Client: The target is a DUF4440 domain-containing protein from Bacillales: MTFHFNEAVNDVEDKQLEEHILLLEKQVMEYDYQKLSSLLAEDFREFGNSGTKYTKQDQLDSVINKNSPKHNNRFSVTEFKVNMLSPDVVLATYKTLRERDLKQSLRSSIWQNNGERWQMTFHQGTPTS

The starting nanobody, numbered sequentially along its chain, is: EVQLVESGGGLVQAGGSLGLSCSASGLISSIISTGWYRQAPGKQREFVARIFSNGRASYADTVKGRFTISRDNAKNTVYLQMNSLKPEDTAVYYCSSLTYVDIRYWGQGTLVTVSS

Predicted complex (target, then binder):
Amino acid sequence: MTFHFNEAVNDVEDKQLEEHILLLEKQVMEYDYQKLSSLLAEDFREFGNSGTKYTKQDQLDSVINKNSPKHNNRFSVTEFKVNMLSPDVVLATYKTLRERDLKQSLRSSIWQNNGERWQMTFHQGTPTS
Amino acid sequence: EVQLVESGGGLVQAGGSLGLSCSASGLISSIISTGWYRQAPGKQREFVARIFSNGRASYADTVKGRFTISRDNAKNTVYLQMNSLKPEDTAVYYCSSLTYVDIRYWGQGTLVTVSS
């Protein structure tokens, strides 16, 4: 037996969830140690634009290194979409424009709710053109 | 906004059983999971069990096999059946719901006392 509110309430919940996940994605992009530590799952993996693989620890180490290029990047986010794959798993897809050199990338993230919070378990960037 | 009301706490002998319920009202469509946490005197609150909106449940290791969480969607109520109770299960049990946007609500708690 399913909940009765799936259609009309789902439209409001979908927008709220999308806005919330977008906020979390932007917090990850701030490259702040405390936010990354709380928002990345322990088993987080990333396939970066350059084809390099990153772990959660790699991202935390990158924040400590103030000369890292990722530390100072600003991004514009467009085409942000959230698809609920299950009640506790979300796929986010979007496009970024890196403001310093106008490089565009397609991006995807998997977020999972562990019953305490949403955490990112996977991220992939794919450069365009 | 979500309101949670627990009931069913009380005194029970070791080896006995007790059922708790948590009735939810308000914007319940926003809830991704509802569960139970407990706090014994002088200790930190600890996770006991939770059930997601799709019926998937998870349990703390200390209660697996003895406690069962379930839900009745028609009544907007989540239940915790506690069997094979031990004195170390004595605590205030709190119902808690997490929303899809990481907001958590708490009930006021219900005391469970397990006597030897």

Consultant: All structures and binding outcomes here are computed by a model rather than measured.

Client: What do the binder edits S33N, R56L and V101L do?

Consultant: In CDR1, S33 grazes target G115. R56 in CDR2 forms a salt bridge with target D88, and V101 in CDR3 rests against the target's helical Q16 and H20. The variant is a large predicted loss. L101 keeps those helix contacts and N33 remains marginal, but L56 finds no stable partner, and binder I32 loses target D88 and W118. Removing the charge pair may contribute.

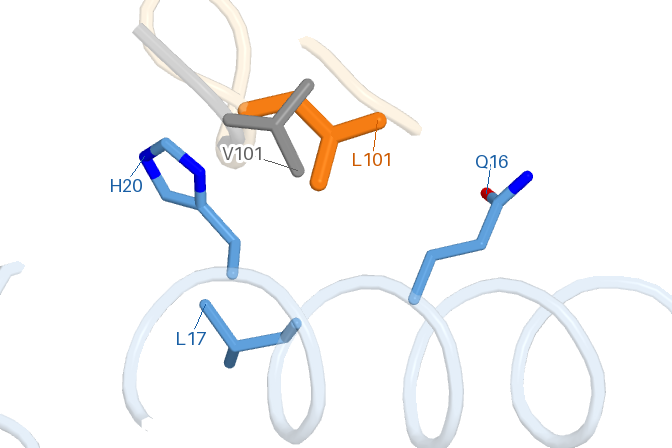
V101L beside target Q16, L17 and H20, with the old side chain gray, the new one orange and target residues blue. These views use one predicted model apiece and draw its polar contacts as dashes; a bond that most other predictions lack is treated as absent in the text.

Client: What about S29I, R56Y and R104P?

Consultant: S29 hydrogen-bonds to target E13 and R56 pairs with target D88, while R104 bonds to the target's G115 backbone and pairs with E116. Predicted binding is greatly reduced, and the model cannot place the binder reliably. Losing both positive charges opposite acidic residues is a plausible cause, and proline also restricts the backbone.

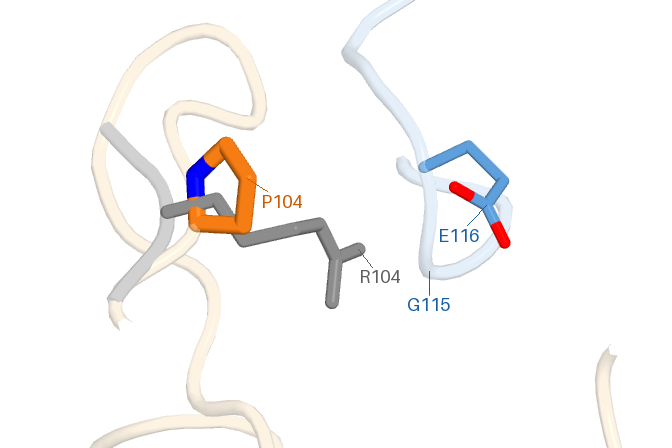
R104P, overlaid on the reference pose, near target G115 and E116.

Client: And S33F with S53T?

Consultant: These serines only brush target G115 and P87, respectively. The pair comes out far behind in the prediction. F33 presses on G115 and T53 stays peripheral, while binder R50 loses its bond to the target's N114 backbone and binder F52 loses G115. The bulky ring may crowd its neighbours off this loop.

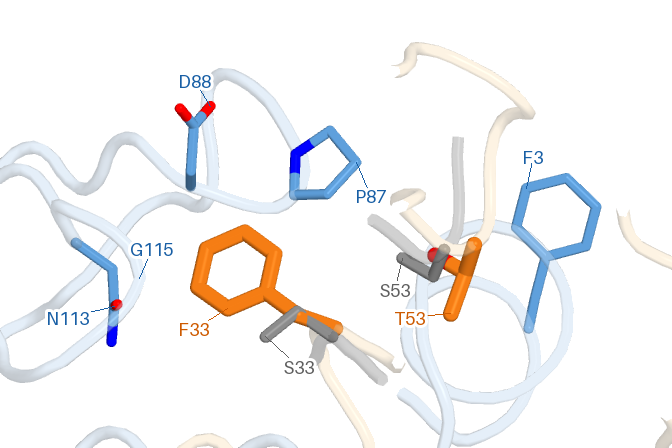
S33F and S53T with target P87, D88, N113 and G115.

Client: How do I32L and R56K fare?

Consultant: I32 lies against target P87, D88, N113 and W118, and R56 supplies the bridge to D88. Together they give a predicted gain, and this variant becomes the reference. K56 keeps the bridge, L32 keeps those neighbours except W118, and binder Y100 now reaches P87. Both edits preserve the chemistry, so a better fit of shapes seems likely, though neither can be credited alone.

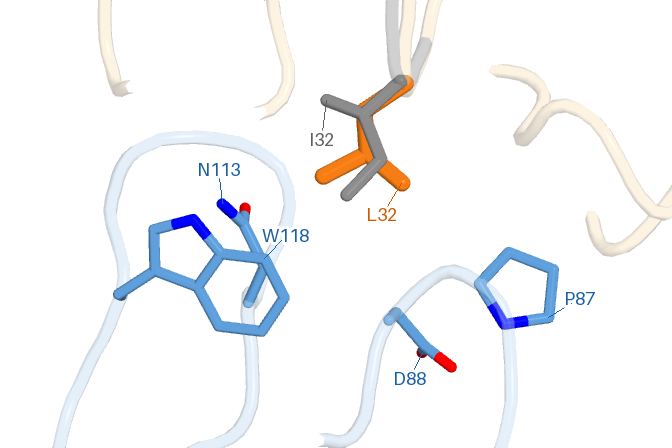
I32L among target P87, D88, N113 and W118.

Client: What happens with S29N, S33T and D102T?

Consultant: S29 bonds to target E13, and S33 skims target G115. D102 in CDR3 nestles against target H20 and W118, hydrogen-bonding to the histidine and the tryptophan's backbone. By the model, this variant is much less likely to bind. T102 still bonds to H20 and meets target R117 but loses W118, N29 gives up the E13 bond, and T33 stays marginal. The lost hydrogen bonds probably matter.

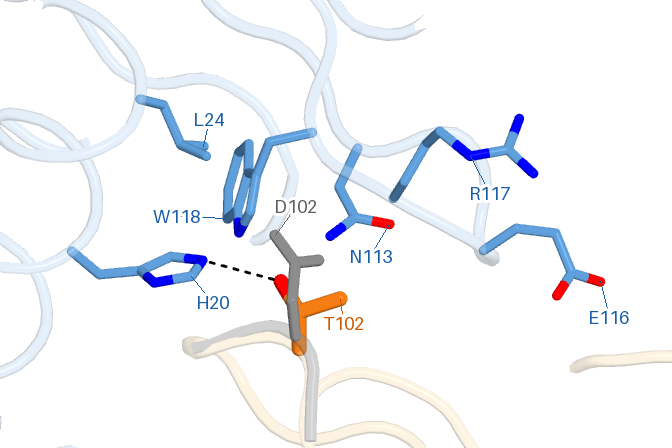
D102T near target H20, R117 and W118.

Client: Suppose the edits are R50S, F52Y and Y100E?

Consultant: R50 spans a target loop, bonding to the N114 backbone, leaning on G115 and pairing with E116. F52 covers target D88 and G115. Y100 contacts target M84 and P87, and its backbone bonds to W118. This is a far poorer predicted binder, with no dependable pose. Removing a positive charge and adding a negative one probably suits this acidic surface badly.

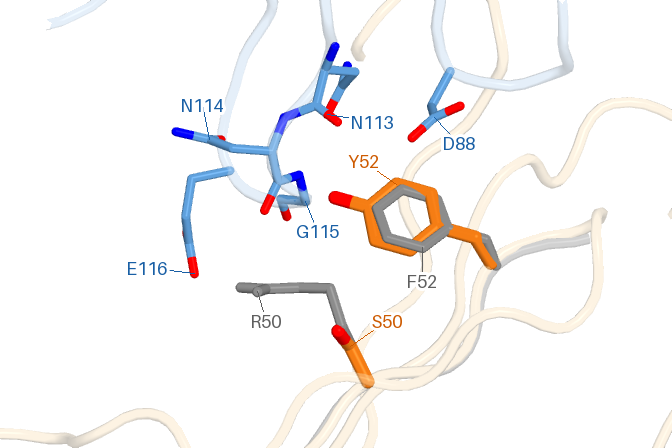
F52Y and R50S, overlaid on the reference pose, near target D88, N114, G115 and E116.

Client: What of R50N, N54Y and V101L?

Consultant: R50 holds the target's N114 to E116 loop, N54 sits on target P87, and V101 meets target Q16 and H20. The variant comes out behind in the prediction. Y54 adds a hydrogen bond to target D88 and L101 a backbone bond to H20, but N50 hardly reaches the loop and binder K56 loses its bridge to D88. The new bonds apparently cannot replace the lost charge pairs.

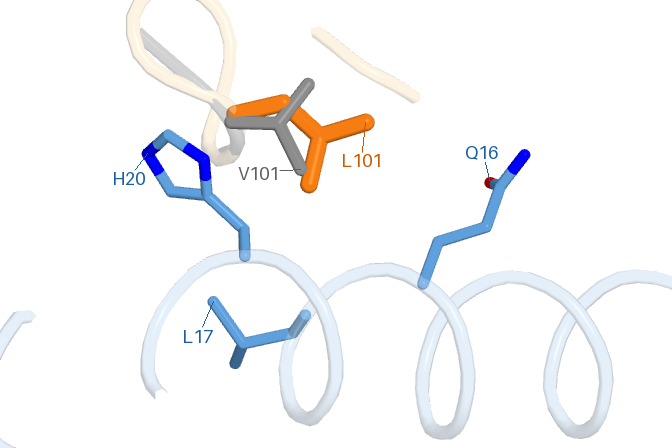
V101L against target Q16, L17 and H20.

Client: And K56T, Y100P and D102S?

Consultant: K56 pairs with target D88, Y100 and D102 both bond to target W118, and D102 also holds target H20. The predicted loss is large, leaving no trustworthy pose. Proline has no backbone NH to donate, and threonine and serine carry no charge, so several attachments may fail together.

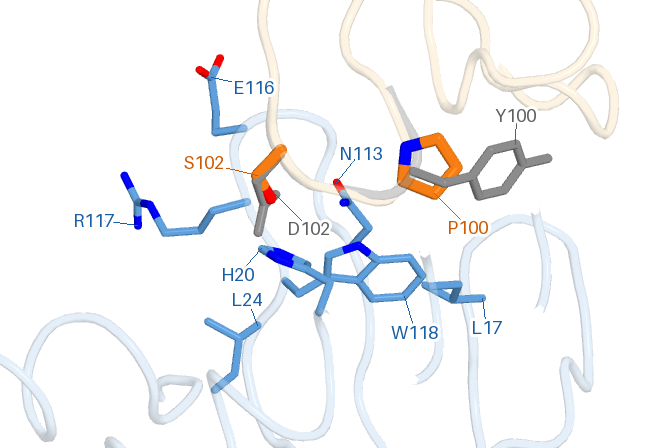
D102S and Y100P, overlaid on the reference pose, near target H20, R117 and W118.

Client: How about S33V, S53V and S58N?

Consultant: S33 and S53 lightly touch target G115 and P87, respectively, and S58 has no consistent partner. Predicted binding is improved, so these edits join the reference. V53 now sits against P87, while V33 and N58 only brush target G115 and N114. Binder L98 lets go of G115, and Y100 of P87. Valine's nonpolar surface plausibly suits the proline ring, but its contribution is not isolated.

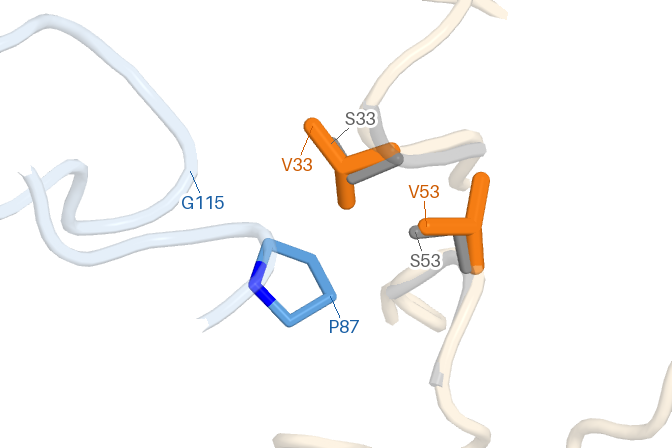
S53V and S33V beside target P87 and G115.

Client: What do N54V and D102N change?

Consultant: N54 rests on target P87, and D102 contacts target H20, R117 and W118. The pair falls far behind in the prediction. V54 keeps P87, but N102 leaves H20 and W118, bonding instead to target N113 and the E116 backbone. Asparagine is nearly the same size as aspartate, which suggests that the charge or hydrogen-bond pattern matters here.

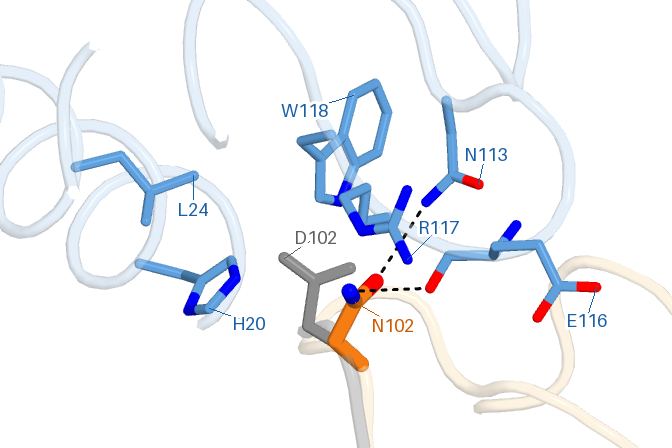
D102N among target H20, N113, E116, R117 and W118.

Client: What about R50S, N54I and K56V?

Consultant: In CDR2, R50 and K56 pair with target E116 and D88, respectively, and N54 touches target P87. The model finds this variant much less likely to bind and settles on no reliable pose. Neither serine nor valine can form a salt bridge, which may explain it.

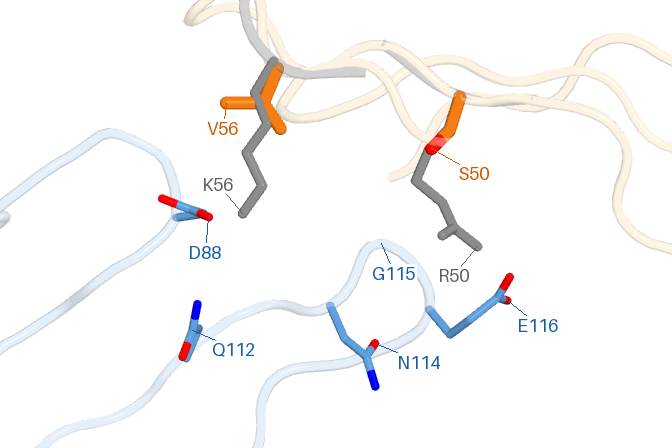
R50S and K56V, overlaid on the reference pose, near target D88, N114, G115 and E116.

Client: And S29Q with L32I?

Consultant: S29 bonds to target E13, and L32 now contacts target P87, N113 and W118. The result is a poorer predicted binder. Q29 loses the bond, I32 keeps only N113, and binder Y100 trades target M84 for E13 and L17. The longer glutamine or the differently branched isoleucine may shift how CDR1 sits.

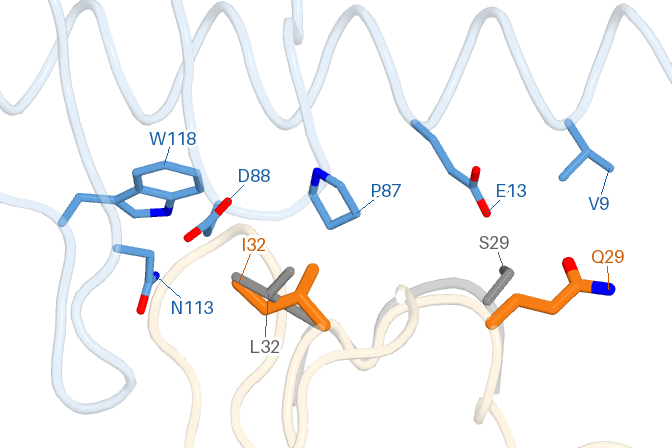
L32I and S29Q near target E13, P87, N113 and W118.

Client: How do V33I, F52Y and Y100E do?

Consultant: V33 skims target G115, F52 covers target D88 and G115, and Y100 engages target M84 and W118. Predicted binding is sharply reduced, with no convincing pose. F52Y and Y100E have now failed together even with R50 intact. Replacing an aromatic ring with a charge beside methionine may be costly, though the edits cannot be separated.

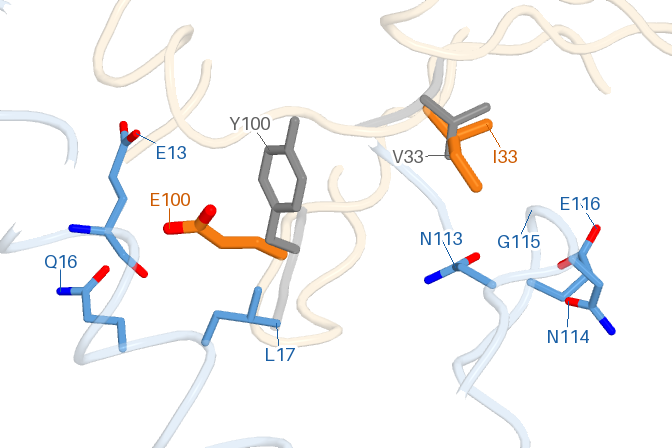
Y100E and V33I, overlaid on the reference pose, near target E13, L17, N113 and G115.

Client: What about S29D, L32I and L98F?

Consultant: S29 bonds to target E13, L32 lies against target P87, N113 and W118, and L98 leans on target E116. This brings a large predicted loss and an uncertain pose. Aspartate could repel E13 and phenylalanine could crowd the loop, but no reliable contacts confirm either.

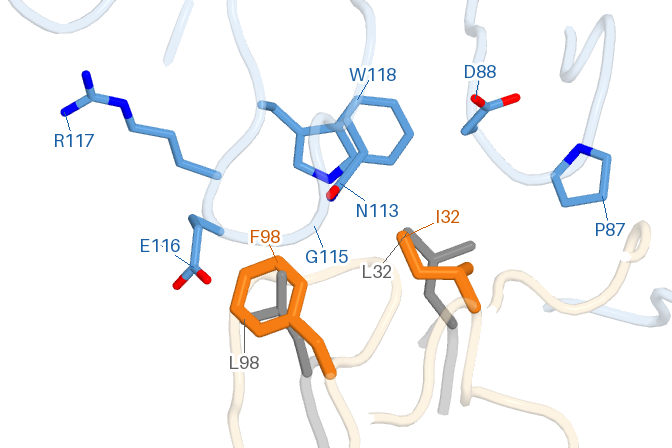
L32I and L98F near target P87, N113, E116 and W118.

Client: And F52W with L98E?

Consultant: F52 contacts target D88 and G115, and L98 target E116. By the model, the variant is far less likely to bind, and its placement is unresolved. Tryptophan may be too large here, and glutamate would put like charges side by side.

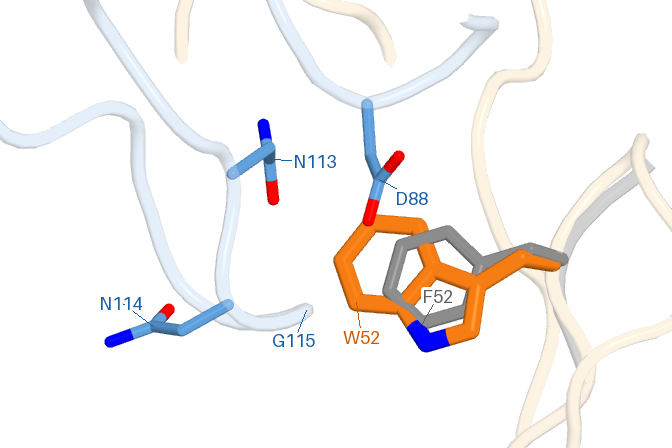
F52W, overlaid on the reference pose, near target D88, N113, N114 and G115.

Client: Which design is best overall?

Consultant: The reference carrying I32L, S33V, S53V, R56K and S58N comes out far ahead of the start in the prediction, with a confidently modelled interface: EVQLVESGGGLVQAGGSLGLSCSASGLISSILVTGWYRQAPGKQREFVARIFVNGKANYADTVKGRFTISRDNAKNTVYLQMNSLKPEDTAVYYCSSLTYVDIRYWGQGTLVTVSS

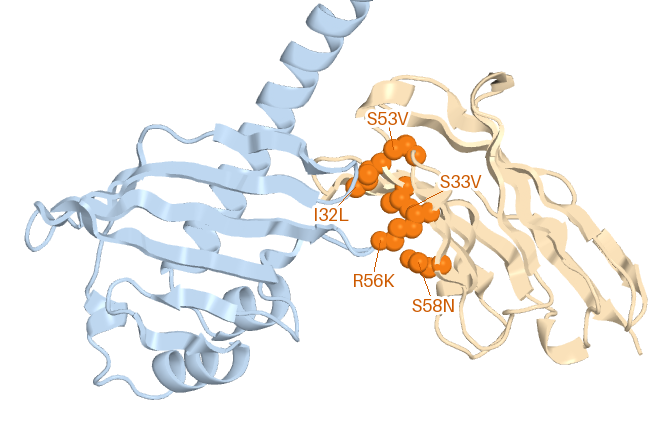
The final complex, with the target pale blue, the binder pale orange and side chains that differ from the start as orange spheres.

Client: What does this target want from a binder?

Consultant: The predictions favor positive charges facing its acidic loops: binder R50 and R104 at target E116, supported by a hydrogen bond from framework Y37, and K56 at target D88. They favor aspartate at binder 102, linking target H20 and W118, and a small serine at 29 for target E13.

Around these, they favor nonpolar packing: binder L32 and V53 on target P87, F52 on D88 and G115, L98 on E116, Y100 on M84, and V101 on Q16 and H20.

They disfavor variants that remove the salt bridges, add acids at binder 29, 98 or 100, put proline in CDR3, or place larger rings at 33 or 52. Since the edits always come in groups, each single-position preference remains an inference.